# Substitutions in a nanobody against a Spirochaetales cupin

The target is a cupin from Spirochaetales, and its sequence here may be a single domain of the protein. The site is formed largely by loops, along with a short stretch of helix and several strand residues.

Target sequence: MQEKVIDSEMHGFRDVFFSKGWRVAYADYNPLGNDIAAIHKIEKHLETEEVFYLLKGSVCLVTAGQGEAIGPLICHYLKEGTLYVVDKGEWHVGVFHPGSAVLIVENEAESLSNSYELCSKDRESLKKIFI

Starting nanobody (VHH): QVQLVESGGGLVQAGGSLRLSCAASGSSLSNLYLGWYRQAPGKQRDFLAVIYTSGSTNYADSVKGRFTISRDNAKNTAYLQMNSLKVEDTAVYYCAAIPADDQRTLYWGQGTQVTVSS

Residues are numbered sequentially along each chain, not by an antibody scheme. In the starting model, the nanobody gathers side chains around the target's loop residues P31 and L32 and its helix residues A37 and A38. CDR3 also reaches target H40 and K41, and a strand surface carrying F13, R23, E50 and E106. Every structure and outcome below comes from prediction, and no binding has been measured. Each candidate is built on, and compared with, the best design so far, called the baseline.

1. The first candidate combines Y52S in CDR2 with R104M in CDR3. Nanobody Y52 hydrogen-bonds to the backbone of target P31 and rests against A37 and A38. Nanobody R104 lies on target F13 and forms a salt bridge with E106, close to the like charge of R23. Computed binding goes down sharply. The model finds no reliable placement for the nanobody. Losing either the aromatic ring or the positive charge could be responsible, and a paired change cannot separate the two.

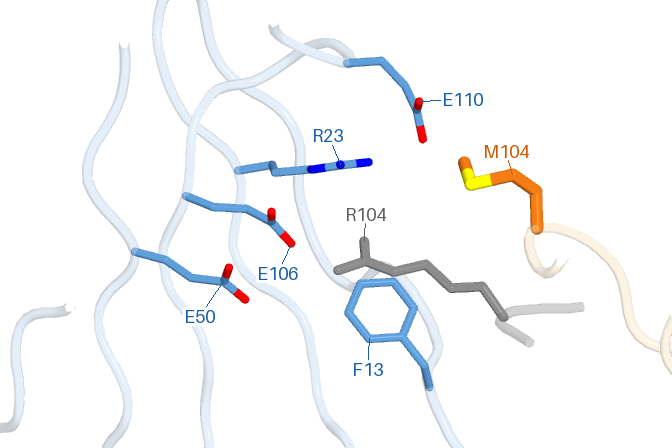
R104M laid onto the baseline pose near target F13, R23, E50 and E106, with the old side chain in gray, the new one in orange and target residues in blue. Only one of the repeated predictions is pictured each time, with dashes for its possible hydrogen bonds; the text counts only contacts that most of the models share.

2. Y52E changes only the tyrosine that spans target P31, A37 and A38. This candidate comes out far behind in the prediction, with no dependable binding geometry. A likely reason is that the methyl groups of two alanines suit a broad ring and offer nothing to a carboxylate. The nearby target D35 may also repel the new negative charge.

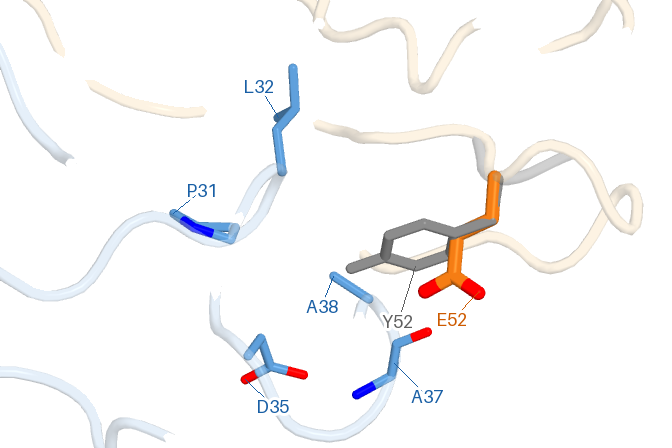
Y52E superimposed on the baseline pose, with target P31, L32, D35, A37 and A38.

3. Two CDR3 substitutions come next, A97G and R104L. The alanine only grazes target L32, while the arginine contacts target F13 and E106. The pair is predicted to impair binding, and the new contacts are uncertain. Leucine could in principle lie against a phenylalanine, but it cannot form a salt bridge. Glycine may also loosen the base of the loop, so either change could contribute.

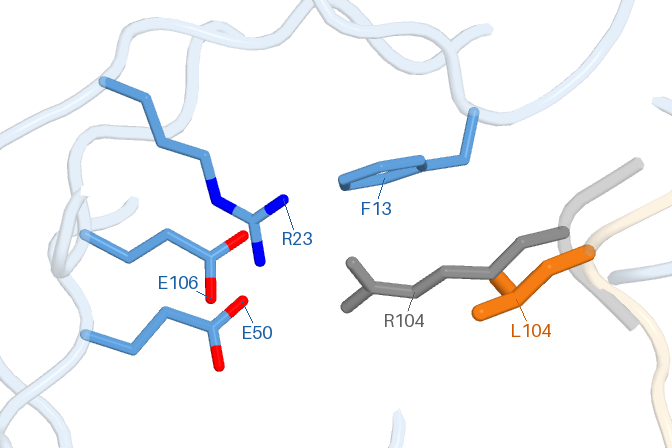
R104L beside target F13, R23, E50 and E106.

4. N58H alters a CDR2 residue in marginal contact with target D35, and R104T replaces the arginine facing target F13 and E106. Predicted affinity decreases. The modelled complex is too uncertain to read for contacts. A short, neutral threonine probably cannot reach the arginine's acidic partner, although the histidine's share in the result is unknown.

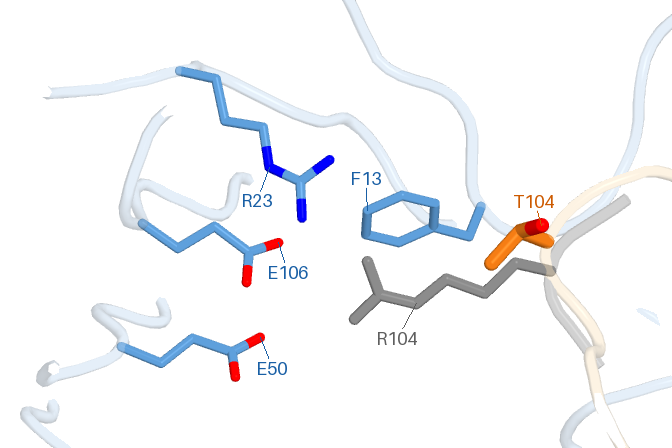
R104T with target F13, R23, E50 and E106.

5. Y52R is paired with D102I. The tyrosine contacts target P31, A37 and A38, whereas the CDR3 aspartate just brushes target K41. Together the substitutions are predicted to destabilize the complex severely, and no convincing pose emerges. A flexible, charged arginine may be a poor replacement for the ring, and isoleucine may leave a hydrophobic group exposed to water.

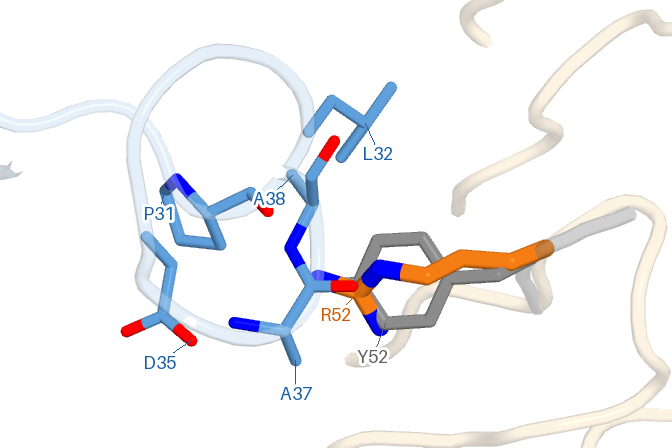
Y52R overlaid on the baseline pose among target P31, L32, D35, A37 and A38.

6. I98V shortens by one carbon a CDR3 side chain that sits against target L32. Computed binding goes up by a large margin, and this candidate becomes the baseline. Valine keeps the contact with L32, while nanobody R104 gains a salt bridge to target E50 alongside the one to E106. The smaller side chain may let CDR3 settle so that the arginine reaches both glutamates. Even after a conservative substitution, it is worth inspecting the rest of the interface.

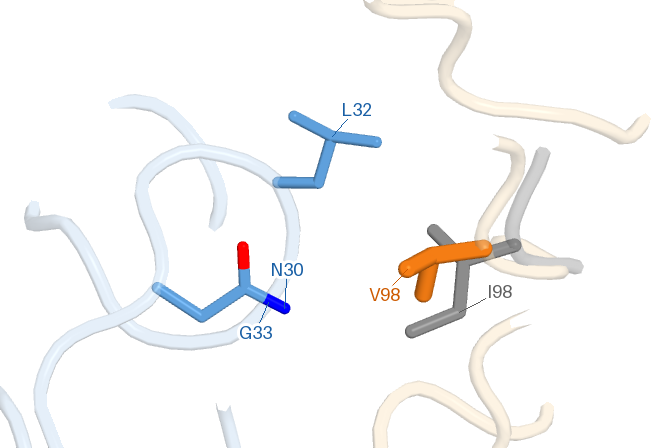
I98V next to target N30, L32 and G33.

7. With V98 in place, this candidate adds A100N and R104V. Nanobody A100 hydrogen-bonds through its backbone to target H40, and R104 contacts target F13, E50 and E106. The candidate comes out behind in the prediction. N100 keeps the backbone bond, both it and nanobody Q103 now lean on H40, and V104 still touches F13. The salt bridges are gone, however, which suggests that the added packing does not make up for the lost charge pairing.

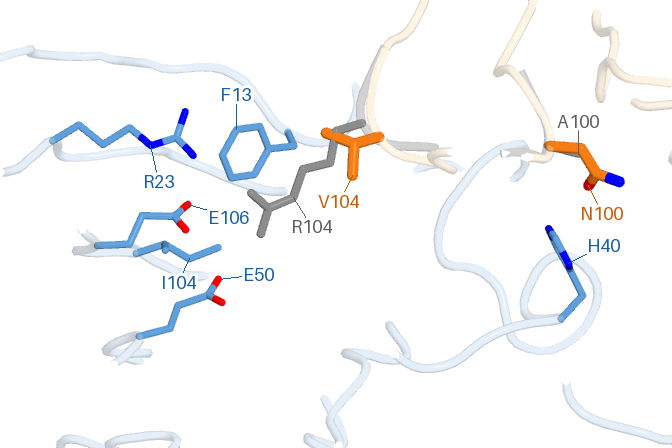
R104V and A100N with target F13, R23, H40, E50, I104 and E106.

8. R104F, on its own, puts an aromatic ring in place of the arginine that lies on target F13 and pairs with E50 and E106. Predicted affinity decreases steeply, and the nanobody no longer has a well-defined position. Phenylalanine might stack with F13, and it removes the like charge near target R23, but it cannot pair with the glutamates. Their attraction for the arginine appears to matter more.

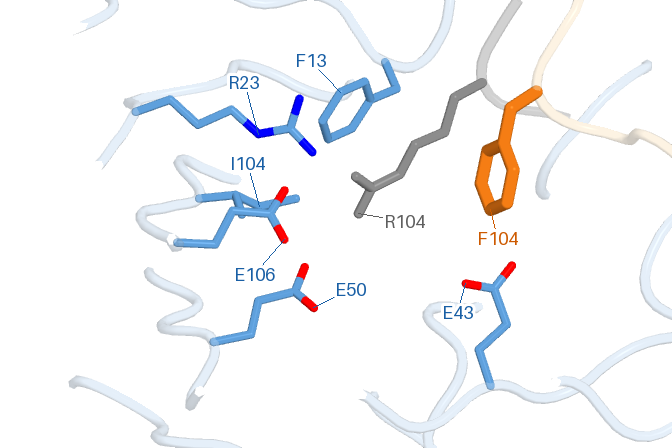
R104F amid target F13, R23, E43, E50, I104 and E106.

9. G35S adds a small polar side chain to a CDR1 glycine that scarcely contacts target L32. The substitution is predicted to impair binding greatly. There is no trustworthy pose to show why. Serine may crowd the space around L32 or displace neighbouring nanobody side chains, since a glycine can contribute simply by leaving room.

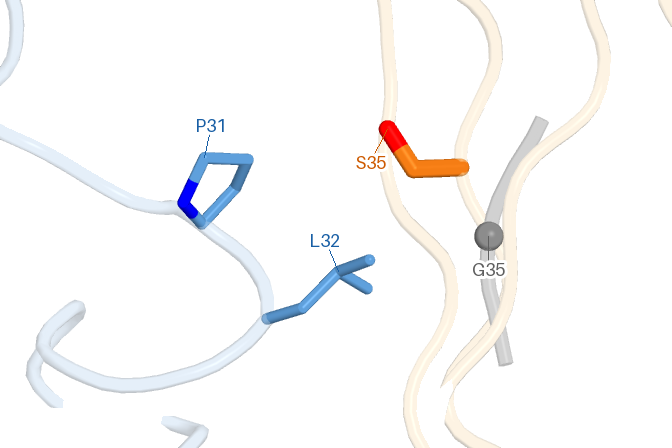
G35S near target P31 and L32.

10. Y33N replaces a CDR1 tyrosine that lies against target A38 and hydrogen-bonds to its backbone. Predicted affinity increases, and N33 joins V98 in the baseline. The asparagine touches both L32 and A38 of the target and bonds to the backbone of each. Elsewhere, nanobody T53 gains a hydrogen bond to target H40, V98 meets target G33, and A100 trades its backbone bond to H40 for packing. Hydrogen bonds from nanobody Y37 to target N30 and from nanobody Q103 to H40 are lost. The compact amide probably fits the target's backbone more closely, though the gain may be spread across this rearrangement.

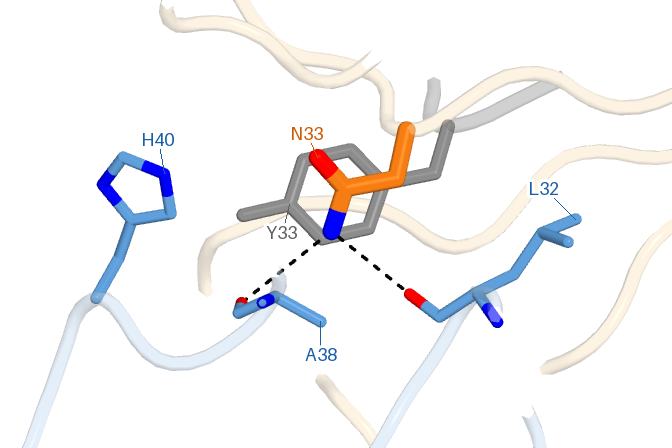
Y33N with target L32, A38 and H40.

11. T53V in CDR2 is combined with L106M in CDR3. The threonine hydrogen-bonds to target H40, and the leucine sits at the fringe of target H11, N30 and L32. This pair comes out ahead in the prediction, and both substitutions are carried forward. V53 presents a nonpolar surface to H40, while M106 makes only glancing contact with N30 and L32. Valine has nearly the shape of threonine and may be easier to bury against the histidine, but neither substitution is tested alone.

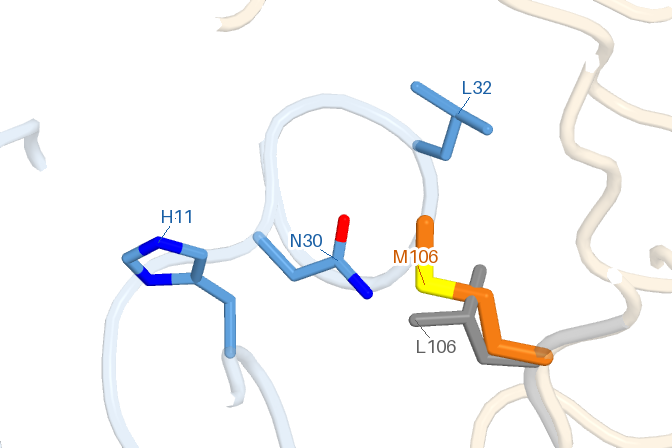
L106M near target H11, N30 and L32.

12. Q103P exchanges a CDR3 glutamine that hydrogen-bonds to the target backbone at G33 and A38. Computed binding is essentially unchanged, and the baseline keeps its glutamine. Proline loses those bonds and only skims target G33 and K41. The bonds may be worth little more than bonds to water, or a stiffer loop may offset their loss.

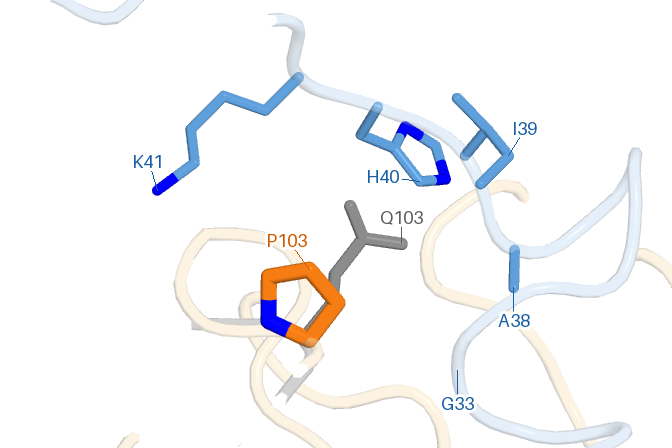
Q103P alongside target G33, A38, I39, H40 and K41.

13. Y52R now appears alone, replacing the tyrosine that bonds to the backbone of target P31 and covers A37 and A38. It is predicted to destabilize the complex. Arginine preserves these contacts and even adds a salt bridge to target D35. However, nanobody N33 loses its bond and packing with target A38, and framework F47 loses its packing with target L32. The new charge pair seems to come at the expense of the surrounding fit.

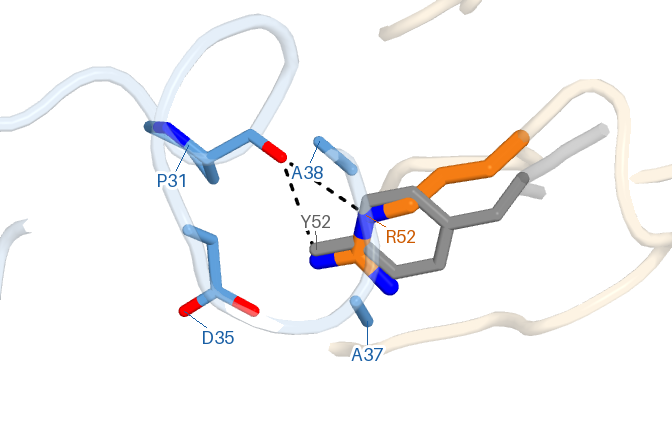
Y52R with target P31, D35, A37 and A38.

14. G35L places a branched hydrophobic side chain on the glycine at the edge of target L32. Computed binding goes down heavily, and the model cannot place the nanobody with any certainty. Polar serine and nonpolar leucine have now fared alike here, which points to a lack of space, or a backbone that needs glycine, more than to polarity.

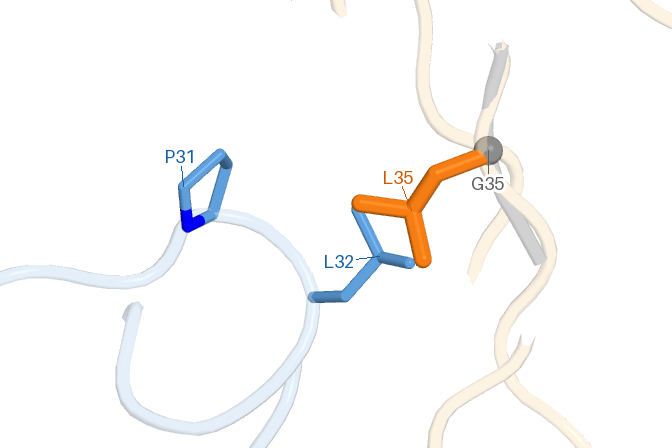
G35L laid onto the baseline pose beside target P31 and L32.

15. D101E lengthens an acidic CDR3 residue whose backbone hydrogen-bonds to target K41. Predicted affinity stays about level, and D101 is retained. Glutamate makes the same bond. Because that contact uses the main chain and the charge is conserved, the extra carbon probably has little to affect.

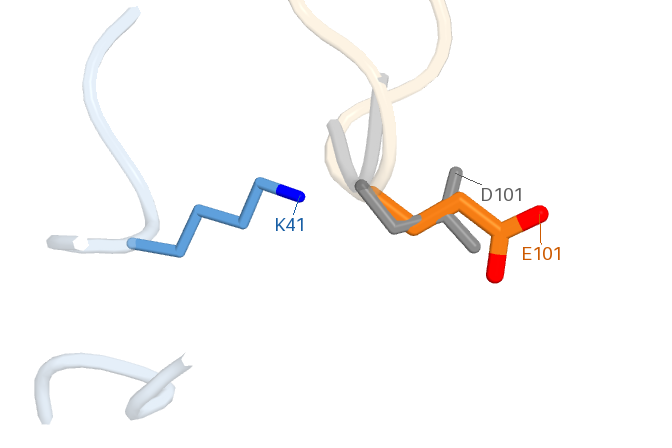
D101E next to target K41.

16. Y52N and S56M both change CDR2, where the tyrosine contacts target P31, A37 and A38 and the serine lightly touches A37. The candidate comes out far behind in the prediction. N52 still meets both alanines, but its hydrogen bond moves from the backbone of P31 to that of A37. M56 lies against target A37 and K127, and nanobody A100 regains its backbone bond to target H40. Meanwhile, nanobody N33 loses its packing with target L32 and A38, as does V98 with target G33. The new peripheral contacts apparently cannot compensate for a looser centre, though the loss cannot be assigned to one substitution.

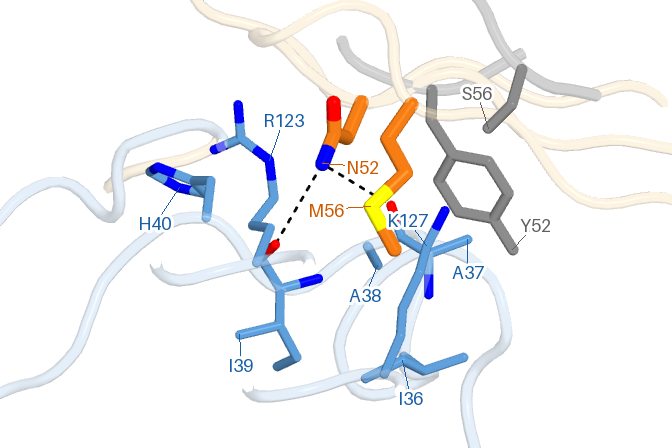
Y52N and S56M with target residues including A37, A38, H40 and K127.

The best design overall is candidate 11, which carries Y33N, T53V, I98V and L106M. It comes out far ahead of the starting nanobody in the prediction, and its interface is modelled with confidence.

Final nanobody: QVQLVESGGGLVQAGGSLRLSCAASGSSLSNLNLGWYRQAPGKQRDFLAVIYVSGSTNYADSVKGRFTISRDNAKNTAYLQMNSLKVEDTAVYYCAAVPADDQRTMYWGQGTQVTVSS

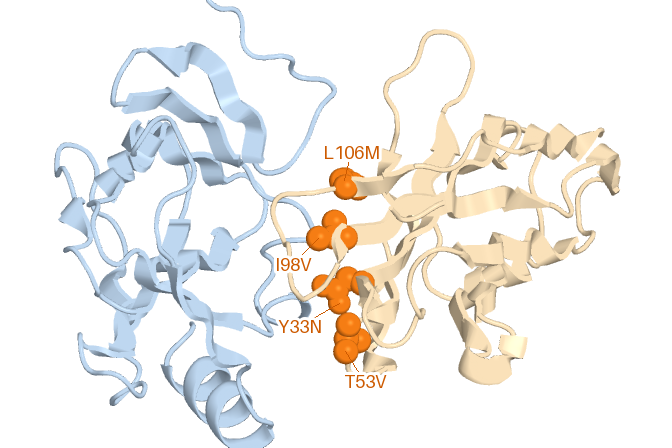
The whole final complex, with the target in pale blue, the nanobody in pale orange and the side chains that differ from the start as orange spheres.

The predictions favor a binder that fits closely around the target's P31 and L32. Nanobody Y37, F47, V50 and V98 give L32 a largely hydrophobic surround, with valine preferred to isoleucine at position 98. Position 35 does best as glycine. At position 33, asparagine is favored over tyrosine and bonds to the target backbone at L32 and A38. Position 52 favors tyrosine, which covers target A37 and A38 while bonding to the backbone of P31.

At nanobody position 104, the predictions favor arginine, which is long enough to lie on target F13 and pair with E50 and E106 despite the nearby R23. Target H40 is met by the small nonpolar V53 and A100, with the benefit of V53 seen only together with M106. Nanobody positions 101 and 103 tolerate glutamate and proline, respectively, without a predicted gain. The models argue against adding a side chain at 35, removing the positive charge at 104 or replacing the ring at 52, and against gaining contacts at the rim at the cost of the fit around target L32 and A38.